Engineer: The target is a CdiI immunity protein domain-containing protein from Erythrobacteraceae.

Target sequence: MNHFPPTEIRNLNELEAFDAMIAFIRAYWELRGKTSDDIANLLSNIDRNVWANGVPGDPASWGDWQIAVSSVLRTNGS

Starting binder: MKEKIKKELEELLELVKEKGVFKSKGKQIIIIKMLEKLIKELDLERIKEFVDIHKVIVNGKKSKEVFSKEGRKEFKKYLEELEKLLEKANQ

Predicted structure:
Amino acid sequence: MNHFPPTEIRNLNELEAFDAMIAFIRAYWELRGKTSDDIANLLSNIDRNVWANGVPGDPASWGDWQIAVSSVLRTNGS
Amino acid sequence: MKEKIKKELEELLELVKEKGVFKSKGKQIIIIKMLEKLIKELDLERIKEFVDIHKVIVNGKKSKEVFSKEGRKEFKKYLEELEKLLEKANQ
């Protein structure tokens, strides 16, 4: 076994990564007892079961996500 | 029973549409769309997620920034009733 990070890396497209991020945050919120209203507000805003075309409830979240993705890709590309 | 849950969701939708529940028009529209989809699909697990999340928001430290005073009371009332109905449906 290699050191962290692991050598077996899965590829996710941007949308799959967004949905994984939602699932990760929701699981954390549930694990901590569903008490944080800040996390609850975030989960409400990024929920994709809202519009027919599947954009997040607050559509600005997709643009914010794209900025975060670009930031990660620039850092890794350096 | 799903019929009672659907009726309660429809009444909540009408509350949000007709009364100034949310201080933000953007948030009002988002919640309307969420409710419309929950009513159409009637997926009890997704309805429970909606209730769990929004119960925390309505009782949270920043609830006065999200809700009007009277809208908060009414919204909370519907969420509590939905929770009761969901528990009965799980029996």

Analyst: Every structure and binding outcome here is a prediction from modeled complexes, not a measurement.

Engineer: True or false: H54G/I57N weakens predicted binding.

Analyst: True, and greatly. On binder helix 3, His54 hydrogen-bonds to target Ser44, while Ile57 rests against target Ala40 and Asn41. Glycine has no side chain to make that bond, and asparagine is more polar than isoleucine. Either could matter, but the candidate has no reliable placement to inspect.

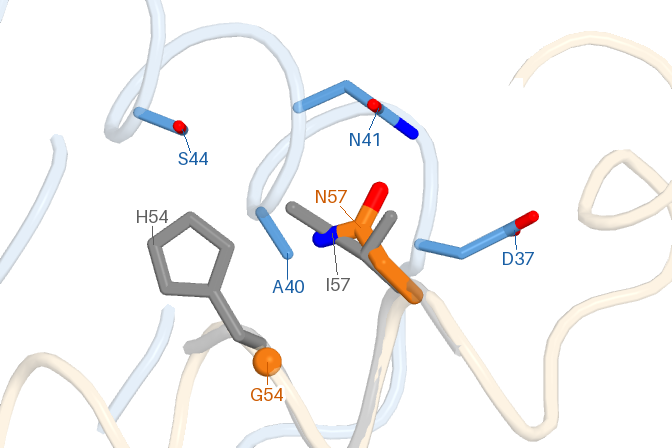
H54G/I57N laid onto the baseline's pose, with old side chains gray, new ones orange, and target Asp37, Ala40, Asn41 and Ser44 blue. These views use one predicted model apiece and draw its polar contacts as dashes; the text follows the consensus of the predictions, so the two can differ.

Engineer: In which direction does M34H/I57V push binding?

Analyst: Nowhere; the prediction stays put, so the starting design remains the baseline. On binder helix 2, Met34 touches target Ser44 and Val50, whereas histidine keeps only Val50. The binder's smaller Val57 still reaches target Ala40 and Asn41, which may preserve enough of the fit.

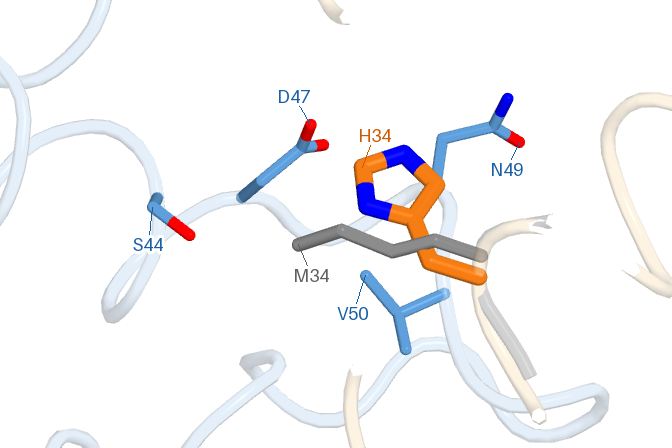
M34H beside target Ser44, Asp47, Asn49 and Val50.

Engineer: Might K37Y/G60A be expected to bind more poorly?

Analyst: Yes, poorer binding is expected. On binder helix 2, Tyr37 keeps lysine's hydrogen bond to target Asn49. In the binder's loop, Ala60 presses against target Asp37, which glycine only grazes, and neighboring Lys61 loses its backbone bond to that aspartate. The loop may be disturbed, though neither edit is isolated.

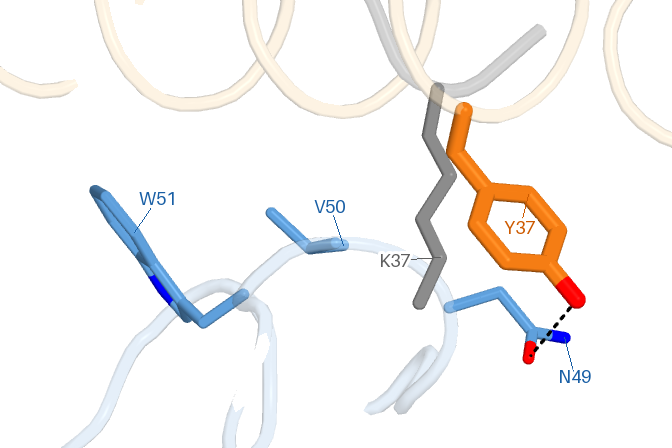
K37Y with target Asn49, Val50 and Trp51.

Engineer: True or false: I30H/G60R makes a weaker binder.

Analyst: True, far weaker by prediction. Ile30, on binder helix 2, lies against target Gly57, and the binder's loop residue Gly60 sits near target Asp37. A polar ring at the first site or a long side chain at the second might fit badly, but no dependable complex emerges.

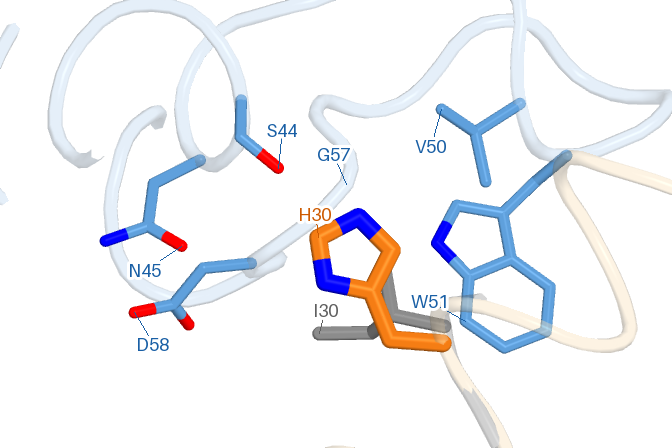
I30H near target Val50, Trp51, Gly57 and Asp58.

Engineer: Which way does I29T move binding?

Analyst: Neither way, as modeled. Position 29 on binder helix 2 leans on target Trp51 with either residue. Threonine is branched like isoleucine and retains a methyl group, apparently enough for this contact. The baseline keeps isoleucine.

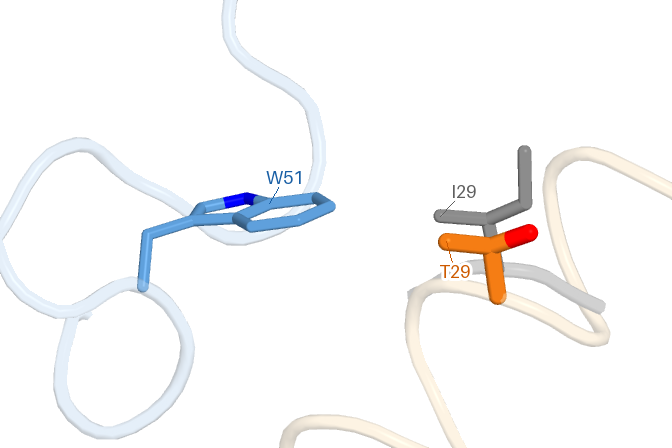
I29T next to target Trp51.

Engineer: Might K61H bind the target less well?

Analyst: No, similar binding is predicted. This binder loop residue hydrogen-bonds to target Asp37 through its backbone, and histidine does the same. That probably explains why the side chain can change with little effect.

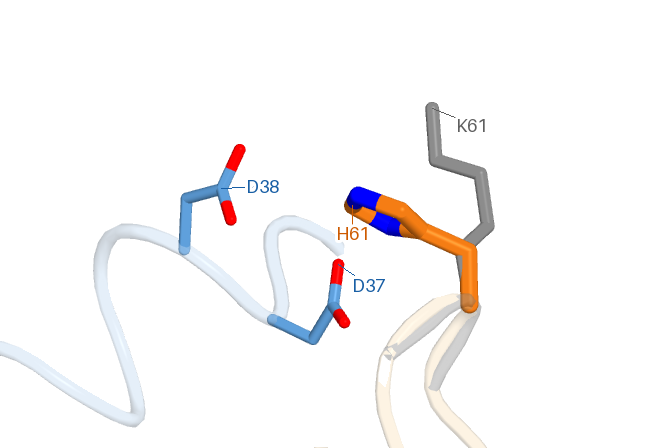
K61H with target Asp37 and Asp38.

Engineer: True or false: K37R/I53V weakens binding.

Analyst: False, predicted binding strengthens, and this becomes the baseline. Binder Arg37 keeps lysine's contacts with target Asn49 and adds a hydrogen bond to the backbone of target Trp51, plausibly because arginine offers more donors. On binder helix 3, Val53 retains target Trp29 and Ala40 while trading Leu43 for Ser44. Either edit could supply the gain.

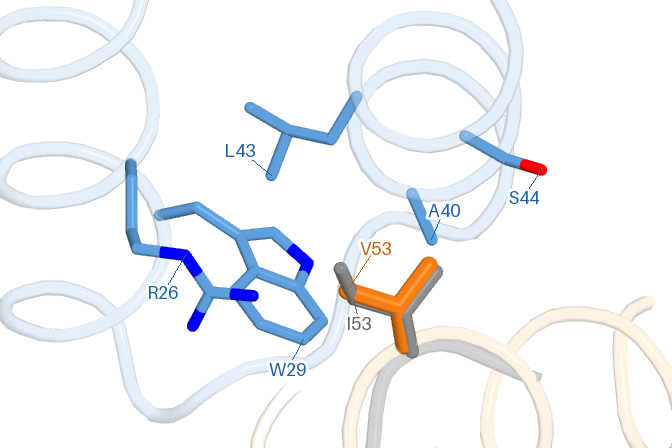
I53V among target Trp29, Ala40, Leu43 and Ser44.

Engineer: In which direction does R37K/G60H push binding?

Analyst: Sharply downward in the prediction, leaving no trustworthy arrangement. The reversion removes the binder arginine that bonds to target Trp51, while histidine adds bulk to the loop near target Asp37. Since lysine is tolerated in the starting design, binder His60 is the likelier cause, though that is an inference.

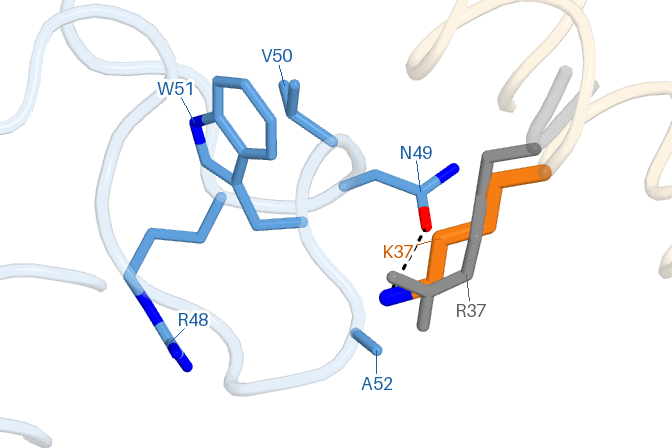
R37K near target Asn49, Val50 and Trp51.

Engineer: Would K33L/I57Y be expected to bind more poorly?

Analyst: No, the expectation is about the same, and neither edit is kept. On binder helix 2, Leu33 covers target Val50 and Trp51 as lysine does, suggesting that lysine's hydrocarbon stem is what serves there. Binder Tyr57 keeps target Asn41 but loses Ala40. The binder's Lys62 also lets go of target Asp37 and Asp38, perhaps offset by added packing elsewhere.

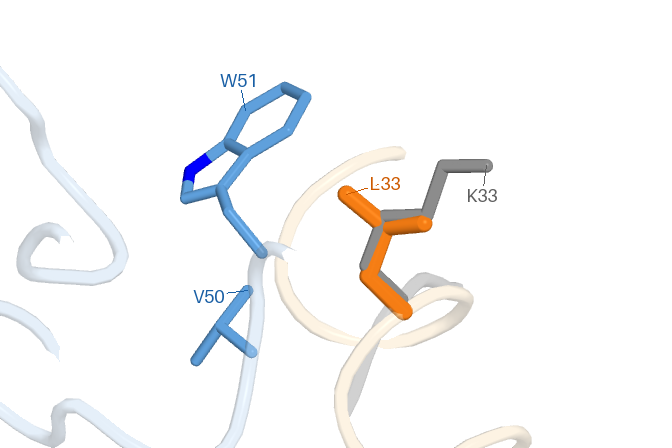
K33L beside target Val50 and Trp51.

Engineer: True or false: R46K/K61S lowers affinity.

Analyst: False; computed affinity barely shifts, so the baseline stands. On binder helix 3, Lys46 still touches target Asn49 but lacks arginine's hydrogen bond. In the binder's loop, Ser61 keeps the backbone bond to target Asp37 and adds one through its hydroxyl. The changes may cancel, or both may be minor.

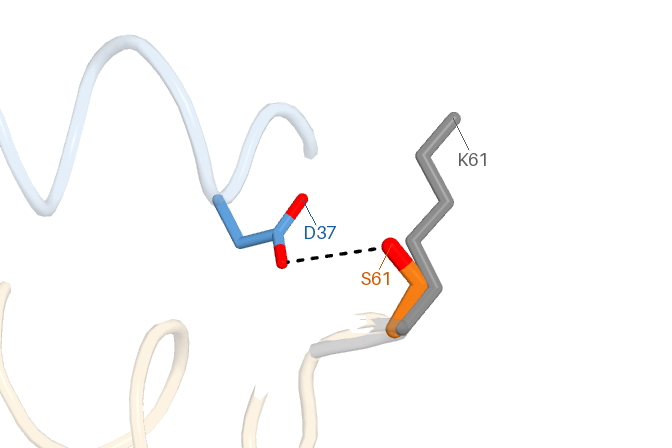
K61S with target Asp37.

Engineer: Where does L42M take binding?

Analyst: Nowhere, according to the prediction. This binder loop position makes no lasting contact with the target as leucine or methionine, so the conservative hydrophobic swap has little apparent way to matter.

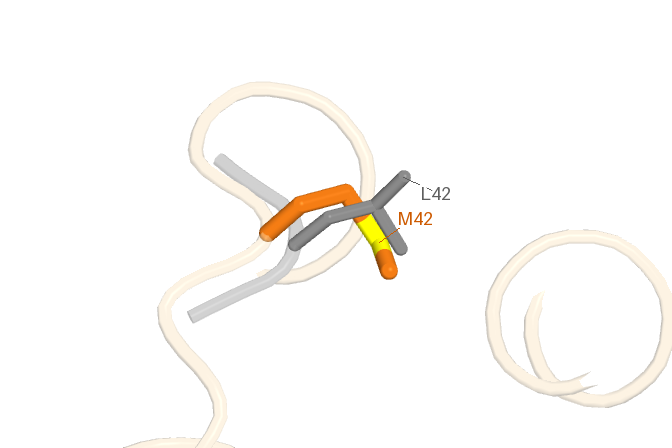
L42M, with no target residue close enough to be drawn.

Engineer: Might V53Y/I57Q bind more poorly?

Analyst: Yes, much poorer binding is expected, with no credible docking. Binder Val53 nestles against target Trp29, Ala40 and Ser44, where tyrosine may be too large. A turn along the same helix, glutamine replaces the isoleucine covering target Ala40 and Asn41. Crowding and lost hydrophobic contact are both plausible.

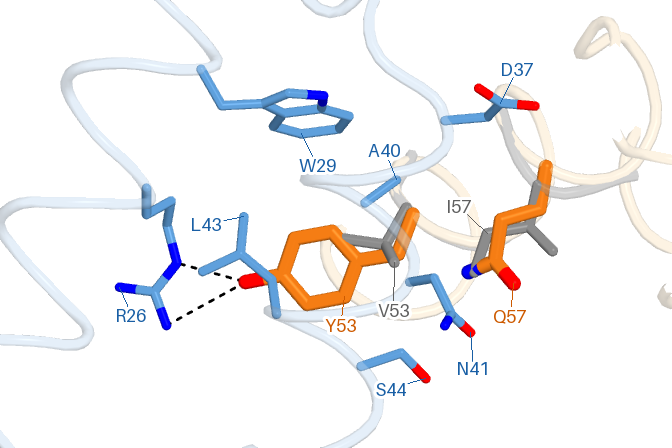
V53Y/I57Q laid onto the baseline's pose, with target Trp29, Ala40, Asn41 and Ser44.

Engineer: True or false: E49A makes a weaker binder.

Analyst: False; modeled binding hardly changes, and glutamate stays. Either residue at this spot on binder helix 3 only brushes target Arg26, so there seems little to lose. Binder Lys61 gains salt bridges to target Asp37 and Asp38, without evident benefit.

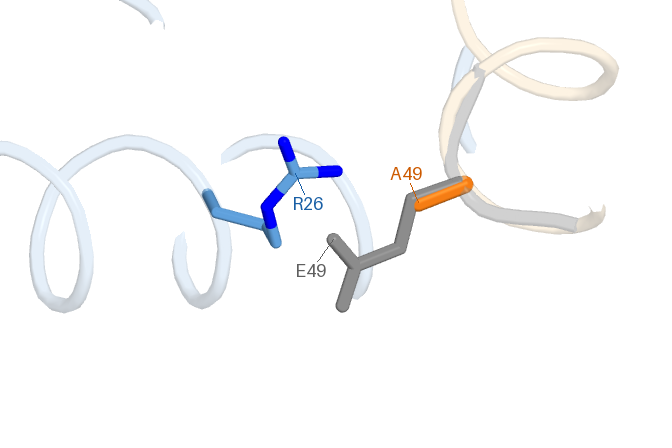
E49A near target Arg26.

Engineer: In which direction does F22I/R46K push binding?

Analyst: Upward, by prediction, and both edits enter the baseline. Binder loop position 22 has no persistent target contact either way, and Lys46 gives up arginine's hydrogen bond to target Asn49. Elsewhere, binder Glu49 pairs with target Arg26, and binder Lys61 with target Asp37 and Asp38, while some other contacts lapse. The edited residues' own contacts don't explain the gain.

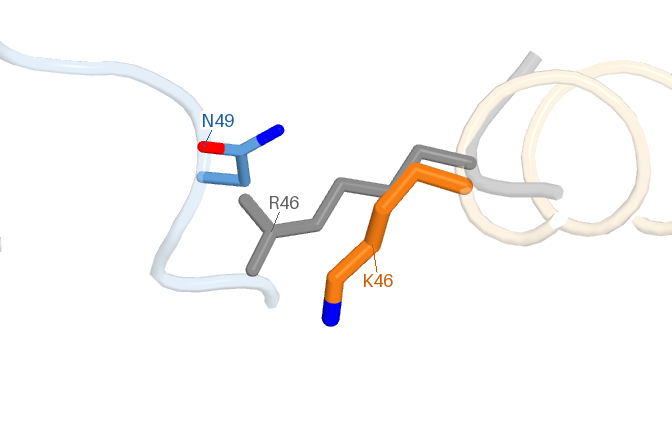
R46K beside target Asn49.

Engineer: Might L38K be expected to bind less well?

Analyst: No, it is expected to bind better, and it becomes the baseline. Leu38, on binder helix 2, scarcely reaches target Asn49. Lysine hydrogen-bonds to both the backbone and side chain of that asparagine. Leucine's side chain can do neither, so these bonds are the likely reason.

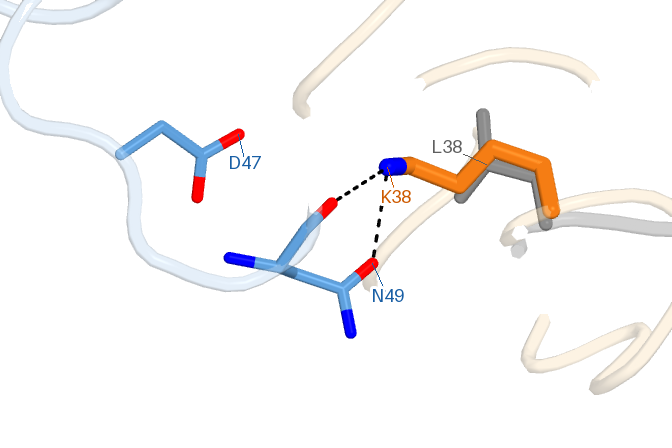
L38K with target Asp47 and Asn49.

Engineer: True or false: E41R weakens binding.

Analyst: True, the prediction is weaker. Glu41, on binder helix 2, hydrogen-bonds to target Asn49, whereas arginine makes only glancing contact. Binder Arg37 also loses its bond to the backbone of target Trp51. Replacing an acceptor with another positive group near binder Arg37 and Lys38 may upset this polar network.

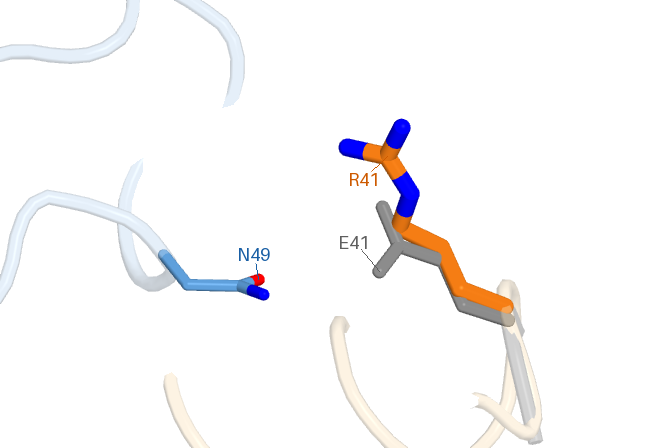
E41R next to target Asn49.

Engineer: Which way does K33Y push binding?

Analyst: Predicted binding stays level, so lysine remains. Binder Tyr33 keeps target Trp51 but loses Val50, while binder Ile30 picks up contact with that tryptophan. With lysine, leucine and tyrosine all tolerated, the position may simply need some nonpolar surface.

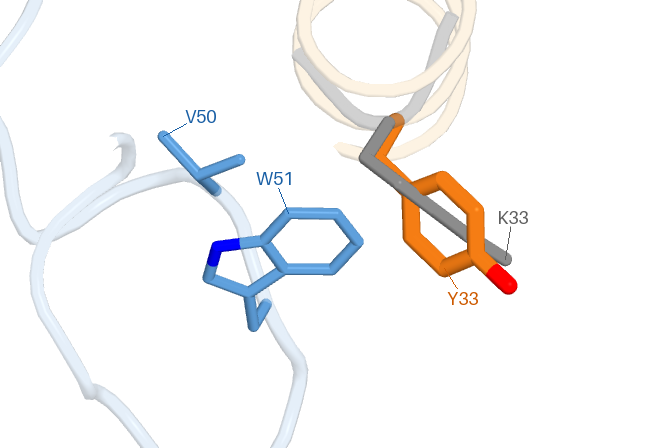
K33Y beside target Val50 and Trp51.

Engineer: Might V53G/H54T bind more poorly?

Analyst: Yes, far poorer binding is predicted, and its placement is uncertain. In the baseline, binder Val53 sits against target Trp29 and Ala40, while binder His54 now only skims target Ser44. Glycine removes the packing side chain and may loosen helix 3, but threonine could also contribute.

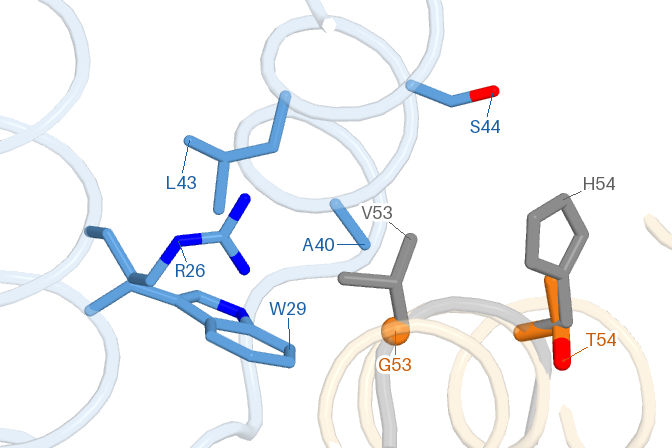
V53G/H54T laid onto the baseline's pose, with target Trp29, Ala40, Leu43 and Ser44.

Engineer: Which design comes out best overall?

Analyst: The one carrying F22I/K37R/L38K/R46K/I53V. It is predicted to bind far better than the start, with a confidently modeled interface.

Final sequence: MKEKIKKELEELLELVKEKGVIKSKGKQIIIIKMLERKIKELDLEKIKEFVDVHKVIVNGKKSKEVFSKEGRKEFKKYLEELEKLLEKANQ

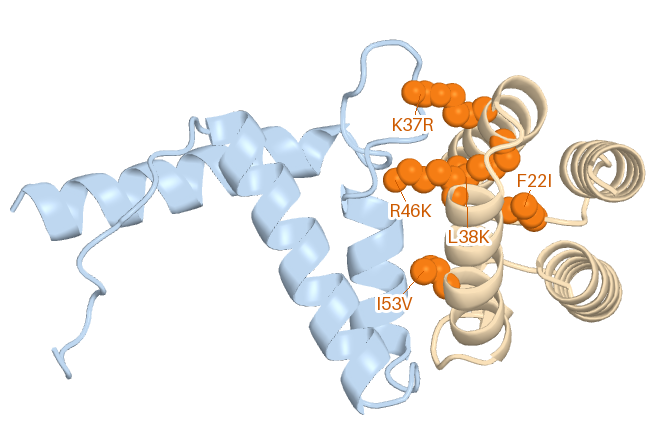
The whole final complex, with the target pale blue, the binder pale orange, and side chains that differ from the start as orange spheres.

Engineer: What does this target want from a binder?

Analyst: The predictions favor hydrogen-bonding side chains on helix 2. Binder Lys38 and Glu41 engage target Asn49, each supported by a single-edit comparison, and binder Arg37 reaches the backbone of target Trp51. Alongside, binder positions 29, 30, 33 and 34 supply packing around target Val50, Trp51 and Gly57, with some latitude at 29, 33 and 34.

On helix 3, they favor compact hydrophobic residues at binder positions 53, 56 and 57, over target Trp29, Ala40 and Asn41, although 57 also tolerates tyrosine. Complementary charges border that patch: binder Glu49 meets target Arg26, binder Asp52 meets target Lys34, and the replaceable binder Lys61 meets target Asp37 and Asp38.

They disfavor arginine at binder position 41. Paired edits, where blame is less certain, also argue against replacing the binder's Gly60, or placing histidine at 30, glycine or tyrosine at 53, glycine or threonine at 54, or an amide side chain at 57.